# Reshaping a minibinder against a 3-keto-disaccharide hydrolase domain

The target was a bacterial 3-keto-disaccharide hydrolase domain-containing protein.

Target sequence: MINLKLCILTGSVVFSLWGTGFAQPSASKSAATAGTVNTLSATEKKQGWQLLFDGKTTNGWRGAHRETFPTQGWQVKNNELMVLPADGAESQNGGDIVTQAEYGNFELTLEAKLTKGANSGVKYFVTEKEPPHPGSAIGLEYQILDDDRHPDAKMGKNGNRTISSLYDLIPAKNKKAKPIGEWNQVRIVSKNNHVEHWLNGTKVVEFTRASPEYRALVAESKYKNYPNFGEAATGHILLQDHGNTVYYRNIKIRKI

Starting binder: SYDNPTLEELEEQLAEKLKELPRLQEAFKNGEPSSSNGDDTPESIAEDIRQLQELIIEALKAMQ

Modelled complex:
């Protein structure tokens, strides 16, 4: 029977294998990557990153279809942007928030922390210029959801309403969400109609806007009656208020 | 698995959709949005209701 204790007793070879740390960079890597929440590093500034959330104000955001930020439903506290709890009904408390600026070719990163049973979402290419009926604030959606507890995870087709999916269109593949109460790394890349969703370092969705394949998916989705859904040249970033508590931080964007 | 939506969670979602549907139907009748989200229609909410009802039926059968 070979065990670790016997290897320790033969001793110097085992400790040499474990103790040869001179070639291991142990200290500077973690310190160099640790950043203050809601700040840009010098490298990020040089690469063209901008903060969408400074951790203290809601500057640069407004309510969907409003000129100002909602007076309820959202809170900035402890360097986090929080969707306040309500009855869980979509957009019935403070409503969704959108960036004042629009984006076409961009990379967006943020962190999202879910509570039990929570539902939210990150939308992009939100134009607010839809026909004058309900649906005027539509857009492509990176789903934010507690897949284990929220019924929406079981709805749609083939899991296309689960966390990090392109909502109701394309299910996320190989996703590994963090446990409830921990921060998920969200990344959306959009360039020349090519779009990617990333969750915690894994690419989970990839598609081309306005392709025949994309349009076929739209035609069989909840969006089938929205002409040219998701095909605008530019649009706002939207954070969804679904009346469940979700926290956001480190919201950063760059034009690419 | 029990970590899947419970019957109570399914019923709560169904109740919310049932409240939302008439508000959305009235908004569509008047040409006004009932929700700042903007991507729901009476047809999409009706389909969500249908799917929730099927999930509830499946949960009830699995408990018997």
């Amino acid at each position: 029977m070979i065990n670790l204790k016997l290897c320790i007793l033969t001793g110097s070879v085992v400790f040499s294998l474990w103790g040869t740390g001179f070639a291991q960079p142990s200290a500077s890597k973690s310190a160099a990557t640790a950043g203050t929440v809601n700040t840009l590093s010098a490298t990020e500034k040089k690469q063209g990153w901008q903060l969408l959330f400074d951790g203290k104000t809601t500057n640069g955001w407004r309510g969907a279809h409003r000129e100002t930020f909602p007076t309820q439903g959202w809170q900035v506290k402890n360097n986090e942007l929080m969707v306040l709890p309500a009855d869980g009904a979509e957009s019935q408390n403070g409503g969704d928030i959108v960036t004042q600026a629009e984006y076409g070719n961009f990379e967006l990163t943020l962190e999202a922390k879910l509570t039990k049973g929570a539902n939210s979402g990150v939308k992009y290419f939100v134009t607010e210029k839809e026909p004058p009926h309900p649906g005027s604030a539509i857009g492509l959606e990176y789903q934010i959801l507690d897949d284990d507890r929220h019924p929406d995870a079981k709805m749609g087709k083939n899991g296309n309403r689960t966390i990090s999916s392109l909502y109701d269109l394309i299910p996320a593949k190989n996703k590994k969400a963090k446990p409830i109460g921990e921060w998920n790394q969200v990344r959306i890349v959009s360039k020349n109609n090519h779009v990617e969703h990333w969750l915690n370092g894994t690419k989970v969705v990839e598609f081309t806007r306005a392709s025949p394949e994309y349009r076929a998916l739209v035609a069989e989705s909840k969006y089938k009656n929205y002409p040219n859904f998701g095909e605008a040249a530019t649009g706002h970033i939207l954070l969804q208020d679904h009346g469940n508590t979700v926290y956001y931080r480190n919201i950063k964007i760059r034009k690419i | 698995s029990y970590d899947n939506p419970t019957l109570e969670e399914l019923e709560e979602q169904l109740a919310e959709k049932l409240k939302e549907l008439p508000r959305l139907q009235e908004a569509f009748k008047n040409g006004e949005p009932s929700s700042s989200n903007g991507d729901d229609t009476p047809e999409s909410i009706a389909e969500d209701i249908r799917q929730l009802q099927e999930l509830i039926i499946e949960a009830l059968k699995a408990m018997q």

Every structure and binding outcome here was predicted by computation rather than measured.

## The helices and the central loop between them

The first mutant carried Q13E in the binder's helix 1, where Gln13 rested against target Pro151. The sequence containing Q13E was predicted to bind far more loosely than the starting design, which remained the incumbent, the best design so far. No reliable bound structure emerged. Glutamate adds a negative charge with little change in shape, and the contact with proline did not explain so large a loss.

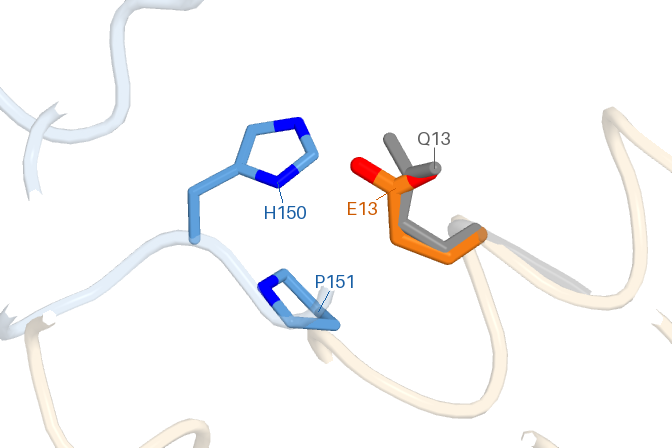
Q13E overlaid on the starting pose near target His150 and Pro151, with the old side chain gray, the new one orange and the target's residues blue. The close-ups each come from a single predicted structure, whose polar contacts are dashed; the description keeps to bonds found in a majority of the models.

Next came S34G/D39N/E43H. In the binder's central loop, Ser34 grazed target Pro134, while Asp39 formed salt bridges with target Lys123 and Lys222, lay against Ile138 and Tyr223, and sat near the like charge of Glu141. On helix 2, binder Glu43 paired with target Lys224 and hydrogen-bonded to Asn225. For this variant, binding was expected to be much weaker than the incumbent's, and the complex could not be modelled with confidence. Removing acids that faced lysines was a plausible cause, though glycine may also have loosened the loop, and no edit could be singled out.

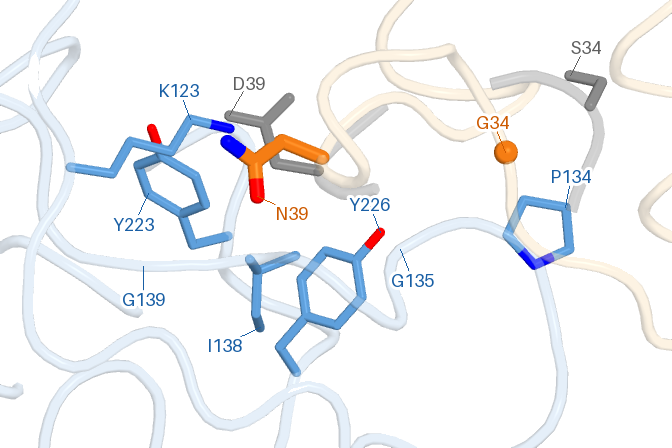
D39N and S34G on the incumbent's pose, with target residues including Lys123, Pro134, Ile138 and Tyr223.

D48E lengthened a helix 2 side chain that touched target Met155 and formed a salt bridge with Arg161. With D48E in the binder, predicted affinity fell sharply, and the mutant's position on the target was uncertain. Because the charge was unchanged, the result suggested that this site depended on aspartate's shorter reach. A salt bridge needs suitable geometry as well as opposite charges.

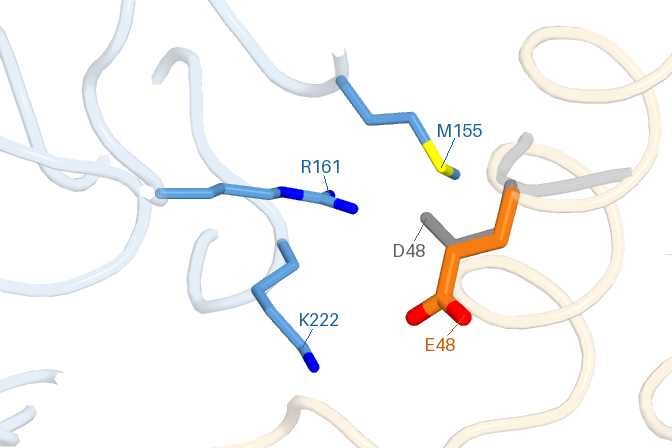
D48E on the incumbent's pose, beside target Met155, Arg161 and Lys222.

## Helix 2 and the loop before it

Q53K placed a lysine on helix 2, where binder Gln53 had no lasting contact with the target. The Q53K variant was predicted to bind more strongly and became the incumbent. Lys53 made no lasting contact either, and binder Asn4 stopped packing against target Lys154, so the contacts did not account for the gain. One possibility was that a positive charge eased repulsion within this very acidic binder.

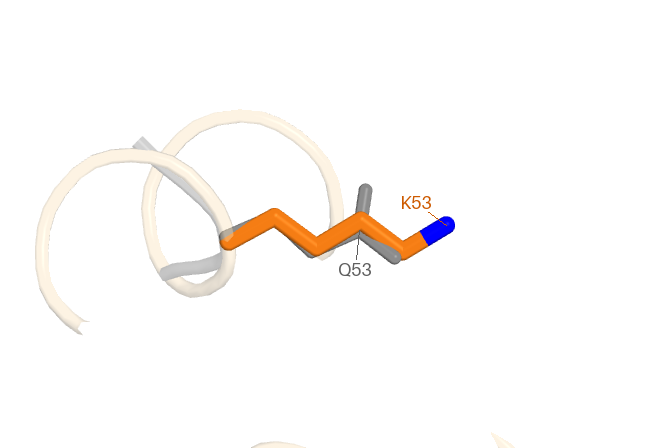
Q53K, with no target residue near enough to be drawn.

Q51F put an aromatic ring in place of binder Gln51, which lay against target Met155 and hydrogen-bonded to the backbone of Gly156. When it was introduced into the incumbent, computed binding declined steeply, leaving no trustworthy pose. A phenylalanine side chain cannot make that hydrogen bond, and its rigid bulk may have fitted poorly so close to the target's backbone.

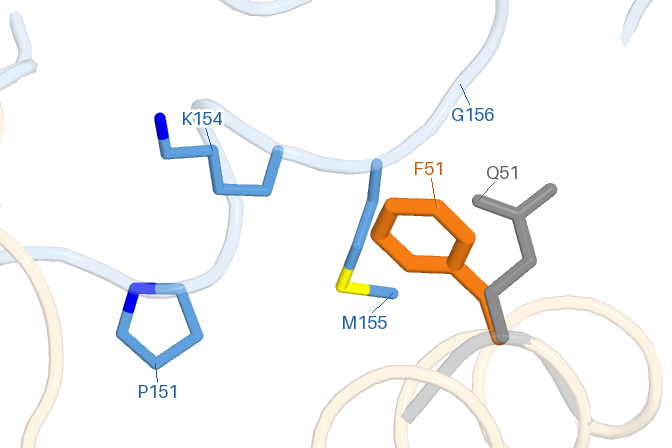
Q51F on the incumbent's pose, with target Pro151, Lys154, Met155 and Gly156.

D39Y changed binder Asp39 alone. In the incumbent, this residue bridged target Lys123 and Lys222, touched Ile138 and hydrogen-bonded to Tyr223, while its backbone bonded to Tyr226. The variant's predicted affinity was far lower than the incumbent's, and no convincing complex was found. The likely reason was that a large, neutral ring could neither balance the lysines nor fit the space of a small acid.

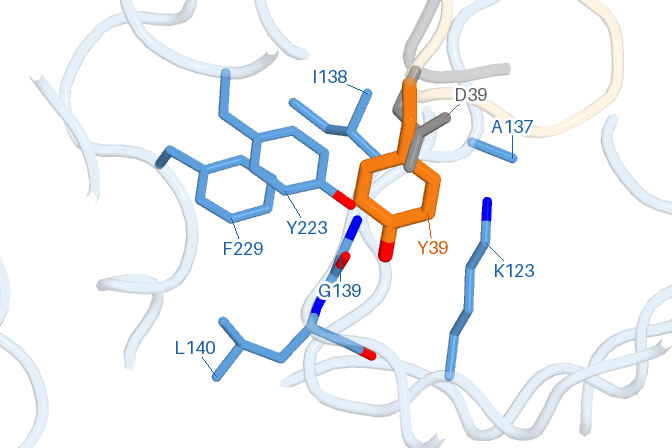
D39Y on the incumbent's pose, among target residues including Lys123, Ile138, Tyr223 and Phe229.

## The helices and the amino terminus

Q13E/E16I/L18Q altered the binder's helix 1. Gln13 rested on target Pro151, whereas neither Glu16 nor Leu18 consistently reached the target. The sequence containing these edits was predicted to bind more tightly, and all three were carried forward alongside Q53K.

Binder Glu13 still touched target Pro151, and the new Ile16 settled against target Gly88 and Ala89. Such small residues leave a surface that a branched, nonpolar side chain can cover, which made E16I a plausible contributor, although it was not tested alone. The gain came even though binder Asp40 now sat near the like charge of target Glu90. Q13E, so damaging by itself, was tolerated in this company.

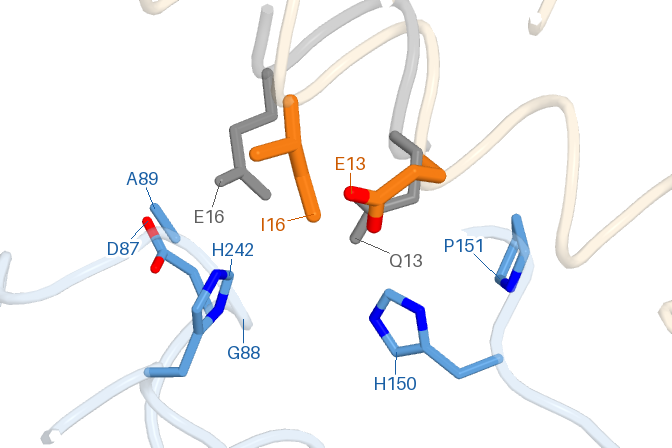
Q13E and E16I, with target residues including Gly88, Ala89, His150 and Pro151.

A59K lay late in helix 2, where binder Ala59 had no regular partner on the target. For the A59K variant, binding was expected to be stronger than the incumbent's, so the edit was kept. Lys59 also lacked a partner, but far along the chain, binder Asn4 gained hydrogen bonds to target Asp148 and Arg149 and packed against the latter. The benefit was presumably indirect, perhaps another improvement in the binder's charge balance.

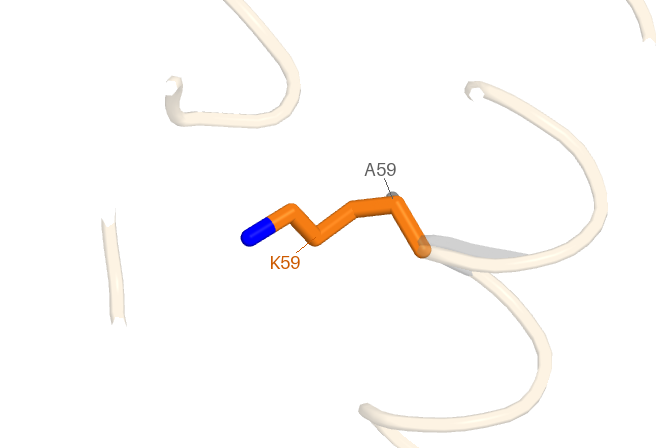
A59K, with no target residue within drawing distance.

Y2S/I16A/K59A shortened three binder side chains. Ile16 covered target Gly88 and Ala89, while Tyr2 and Lys59 made no persistent contact. With these edits in the binder, predicted affinity dropped heavily, and the mutant could not be placed reliably. Undoing the favorable A59K and trimming the nonpolar contact at position 16 could both have contributed, but their effects could not be separated from that of Y2S.

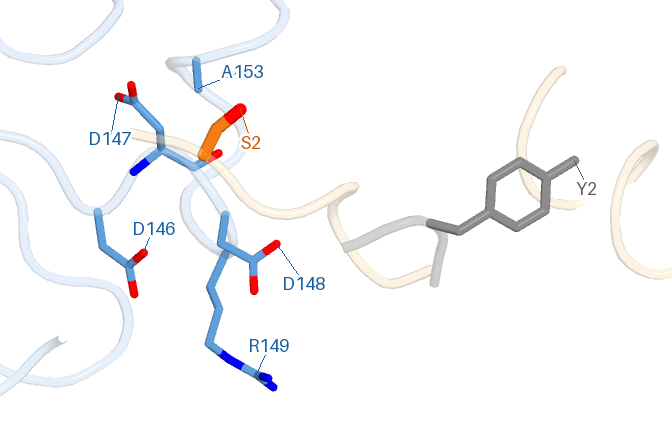
Y2S on the incumbent's pose, near target Asp146, Asp147, Asp148, Arg149 and Ala153.

## Around target Met155, Pro134, Pro151 and Lys222

L52M exchanged one nonpolar residue for another on helix 2, where binder Leu52 leaned on target Met155. The L52M variant was predicted to bind less strongly and was set aside. Met52 retained that contact and also reached target Pro151, so touching more of the target did not help. Leucine's branched shape may have fitted better, or the more flexible methionine may have cost more to hold still.

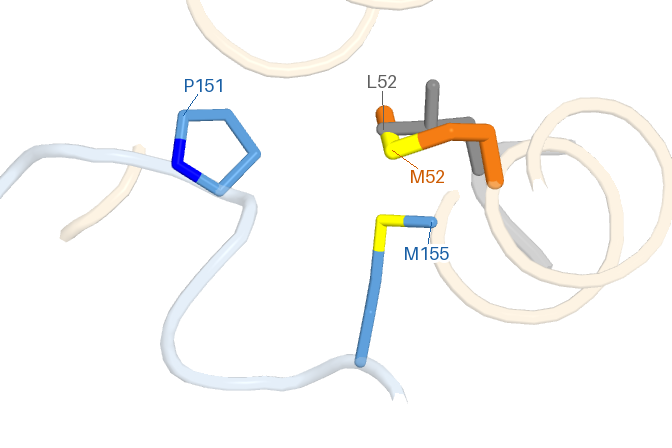
L52M beside target Pro151 and Met155.

S34N changed a serine in the binder's central loop that, in this incumbent, had no stable contact with the target. When it was introduced, computed binding held steady, and the incumbent stayed. Asn34 only brushed target Pro134, Gly135 and Ser136. The position appeared peripheral enough to accept either small polar side chain.

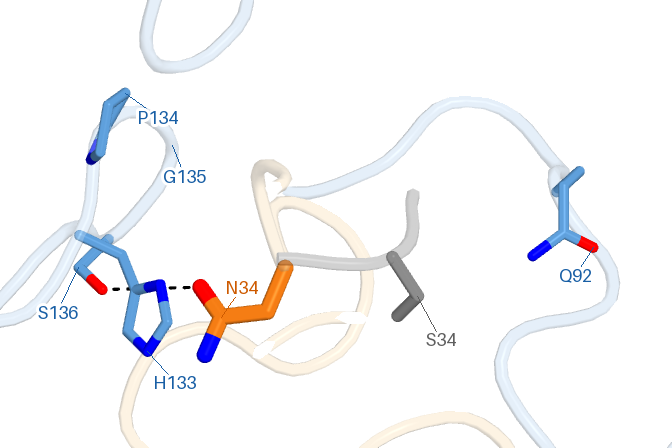
S34N with target Gln92, His133, Pro134, Gly135 and Ser136.

E13Q restored the original residue where binder Glu13 lay against target Pro151. This variant's predicted affinity was similar to the incumbent's, so Glu13 remained. Gln13 packed against target His150 as well as Pro151, without evident benefit. Charge at this position seemed to matter little in this background, which pointed to E16I, L18Q or both as the source of the earlier helix 1 gain. The large loss from Q13E in the starting design remained unexplained.

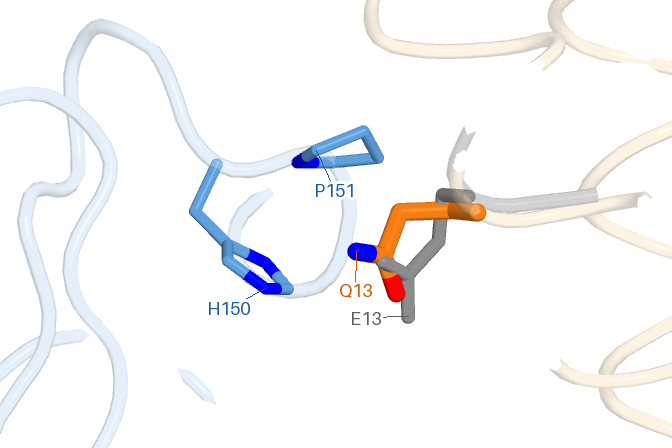
E13Q next to target His150 and Pro151.

S44A removed the hydroxyl from binder Ser44, which sat against target Lys222 near the beginning of helix 2. The sequence containing S44A was modelled as binding about as tightly as the incumbent and was not adopted. Ala44 made only glancing contact with the lysine, suggesting that the hydroxyl added little, or that alanine's preference for helices offset its loss.

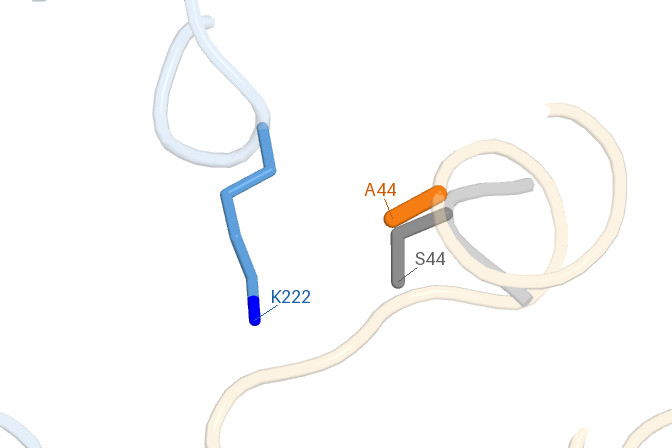
S44A beside target Lys222.

## The binder's loops and adjoining helices

D3S/I16E/K59A combined an edit near the amino terminus with two returns to the starting sequence. Binder Asp3 and Lys59 had no sustained contact with the target, and Ile16 lay on target Gly88 and Ala89. For this variant, binding was expected to be weaker than the incumbent's, and the edits were dropped.

The binder shifted on the target, and its Glu16 did not keep isoleucine's contacts. Binder Ser3 hydrogen-bonded to the backbone of target Asp148, but binder Ser1 and Asn4 lost their hold on that residue. Elsewhere, binder Pro33 came to rest on target His133. The result was consistent with Ile16 and Lys59 being useful, though the rearranged amino terminus could have shared the blame.

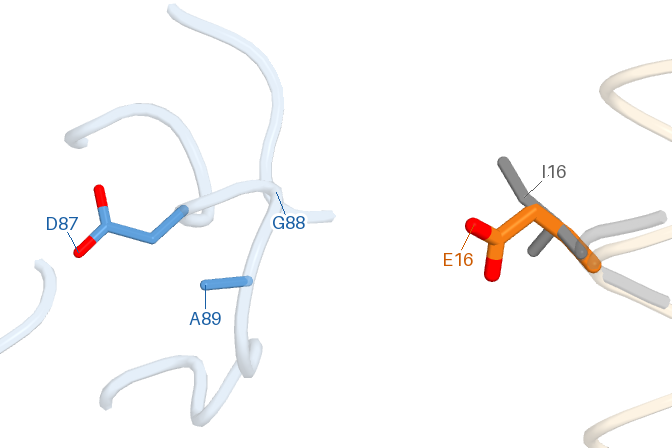
I16E near target Asp87, Gly88 and Ala89.

N37S shortened a well-connected residue in the central loop. Binder Asn37 packed against target Ala64 and Asp96 and hydrogen-bonded to the backbone of Asp96, while its own backbone bonded to target Ser91 and to the backbone of Ala137. With N37S in the binder, predicted affinity held roughly level, and the incumbent was retained.

Ser37 preserved the backbone link to target Ala137 and found a hydrogen bond to Glu90, and the backbone of binder Gly38 gained one to target Tyr226. Meanwhile, binder Asp39 lost its salt bridge to target Lys222 and its packing against Tyr223, and binder Asn4 lost its hydrogen bond to target Arg149. The gains and losses apparently cancelled.

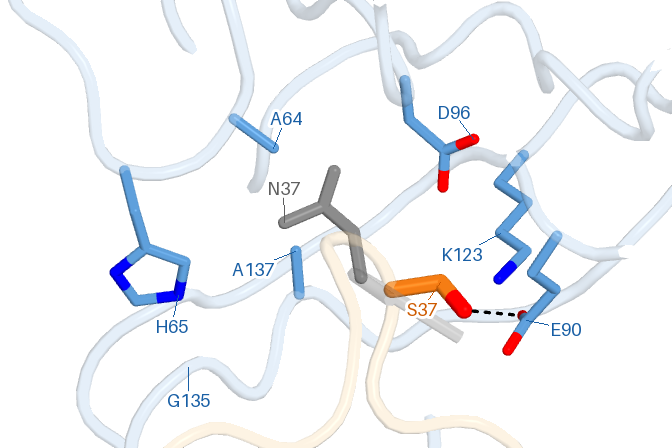
N37S among target residues including Ala64, Glu90, Asp96 and Ala137.

P5W/F28H/D39F edited three separate parts of the interface. Binder Pro5 nestled against target Pro151 and Lys154, and binder Phe28 against target His133. Binder Asp39 paired with target Lys123 and Lys222 and bonded to Tyr223 and Tyr226, close to the acidic Glu90 and Glu141. The variant was predicted to bind much less strongly, with no dependable bound structure. As with D39Y, an aromatic ring in place of the acid was a likely cause, but the bulky tryptophan and more polar histidine may have added to the loss.

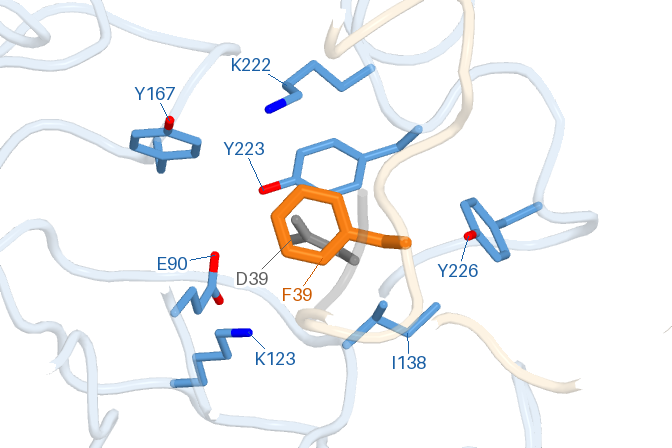
D39F on the incumbent's pose, with target residues including Glu90, Lys123, Lys222, Tyr223 and Tyr226.

## The whole interface

The best design overall was the incumbent established by A59K, carrying Q13E/E16I/L18Q/Q53K/A59K. It was predicted to bind far more strongly than the starting design, and its interface was modelled with confidence.

Final binder: SYDNPTLEELEEELAIKQKELPRLQEAFKNGEPSSSNGDDTPESIAEDIRQLKELIIEKLKAMQ

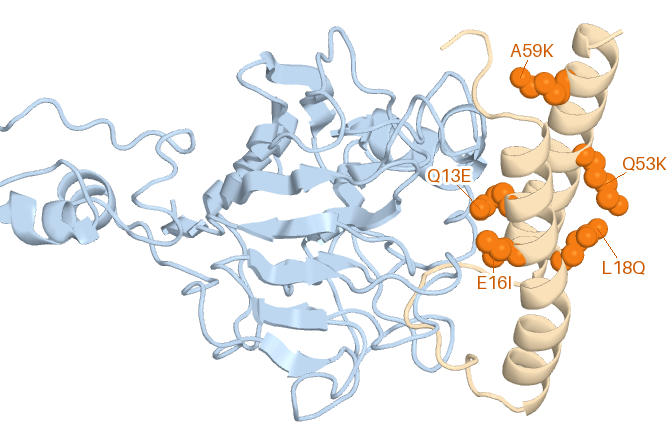
The final complex, with the target pale blue, the binder pale orange and the side chains changed by Q13E/E16I/L18Q/Q53K/A59K as orange spheres.

The predictions favored a binder that met the target's basic residues with acids. Binder Asp39 faced target Lys123 and Lys222, supported by binder Asp40 at Lys222 and Glu43 at Lys224, and every mutant that replaced Asp39 fared far worse. Opposite target Arg161, binder position 48 called for the short aspartate. Around target Met155, the preferred binder residues were a hydrogen-bonding glutamine at 51 and a branched leucine at 52.

The favored design also laid a nonpolar Ile16 over target Gly88 and Ala89, though that contribution was never isolated, and it benefited from lysines at 53 and 59, outside the direct contacts. Binder positions 34, 37 and 44 tolerated the small substitutions tried, and position 13 accepted glutamine or glutamate in the final background. The changes to avoid, by these predictions, were an aromatic ring at 39 or 51, a longer acid at 48, methionine at 52, and combinations that gave up both Ile16 and Lys59.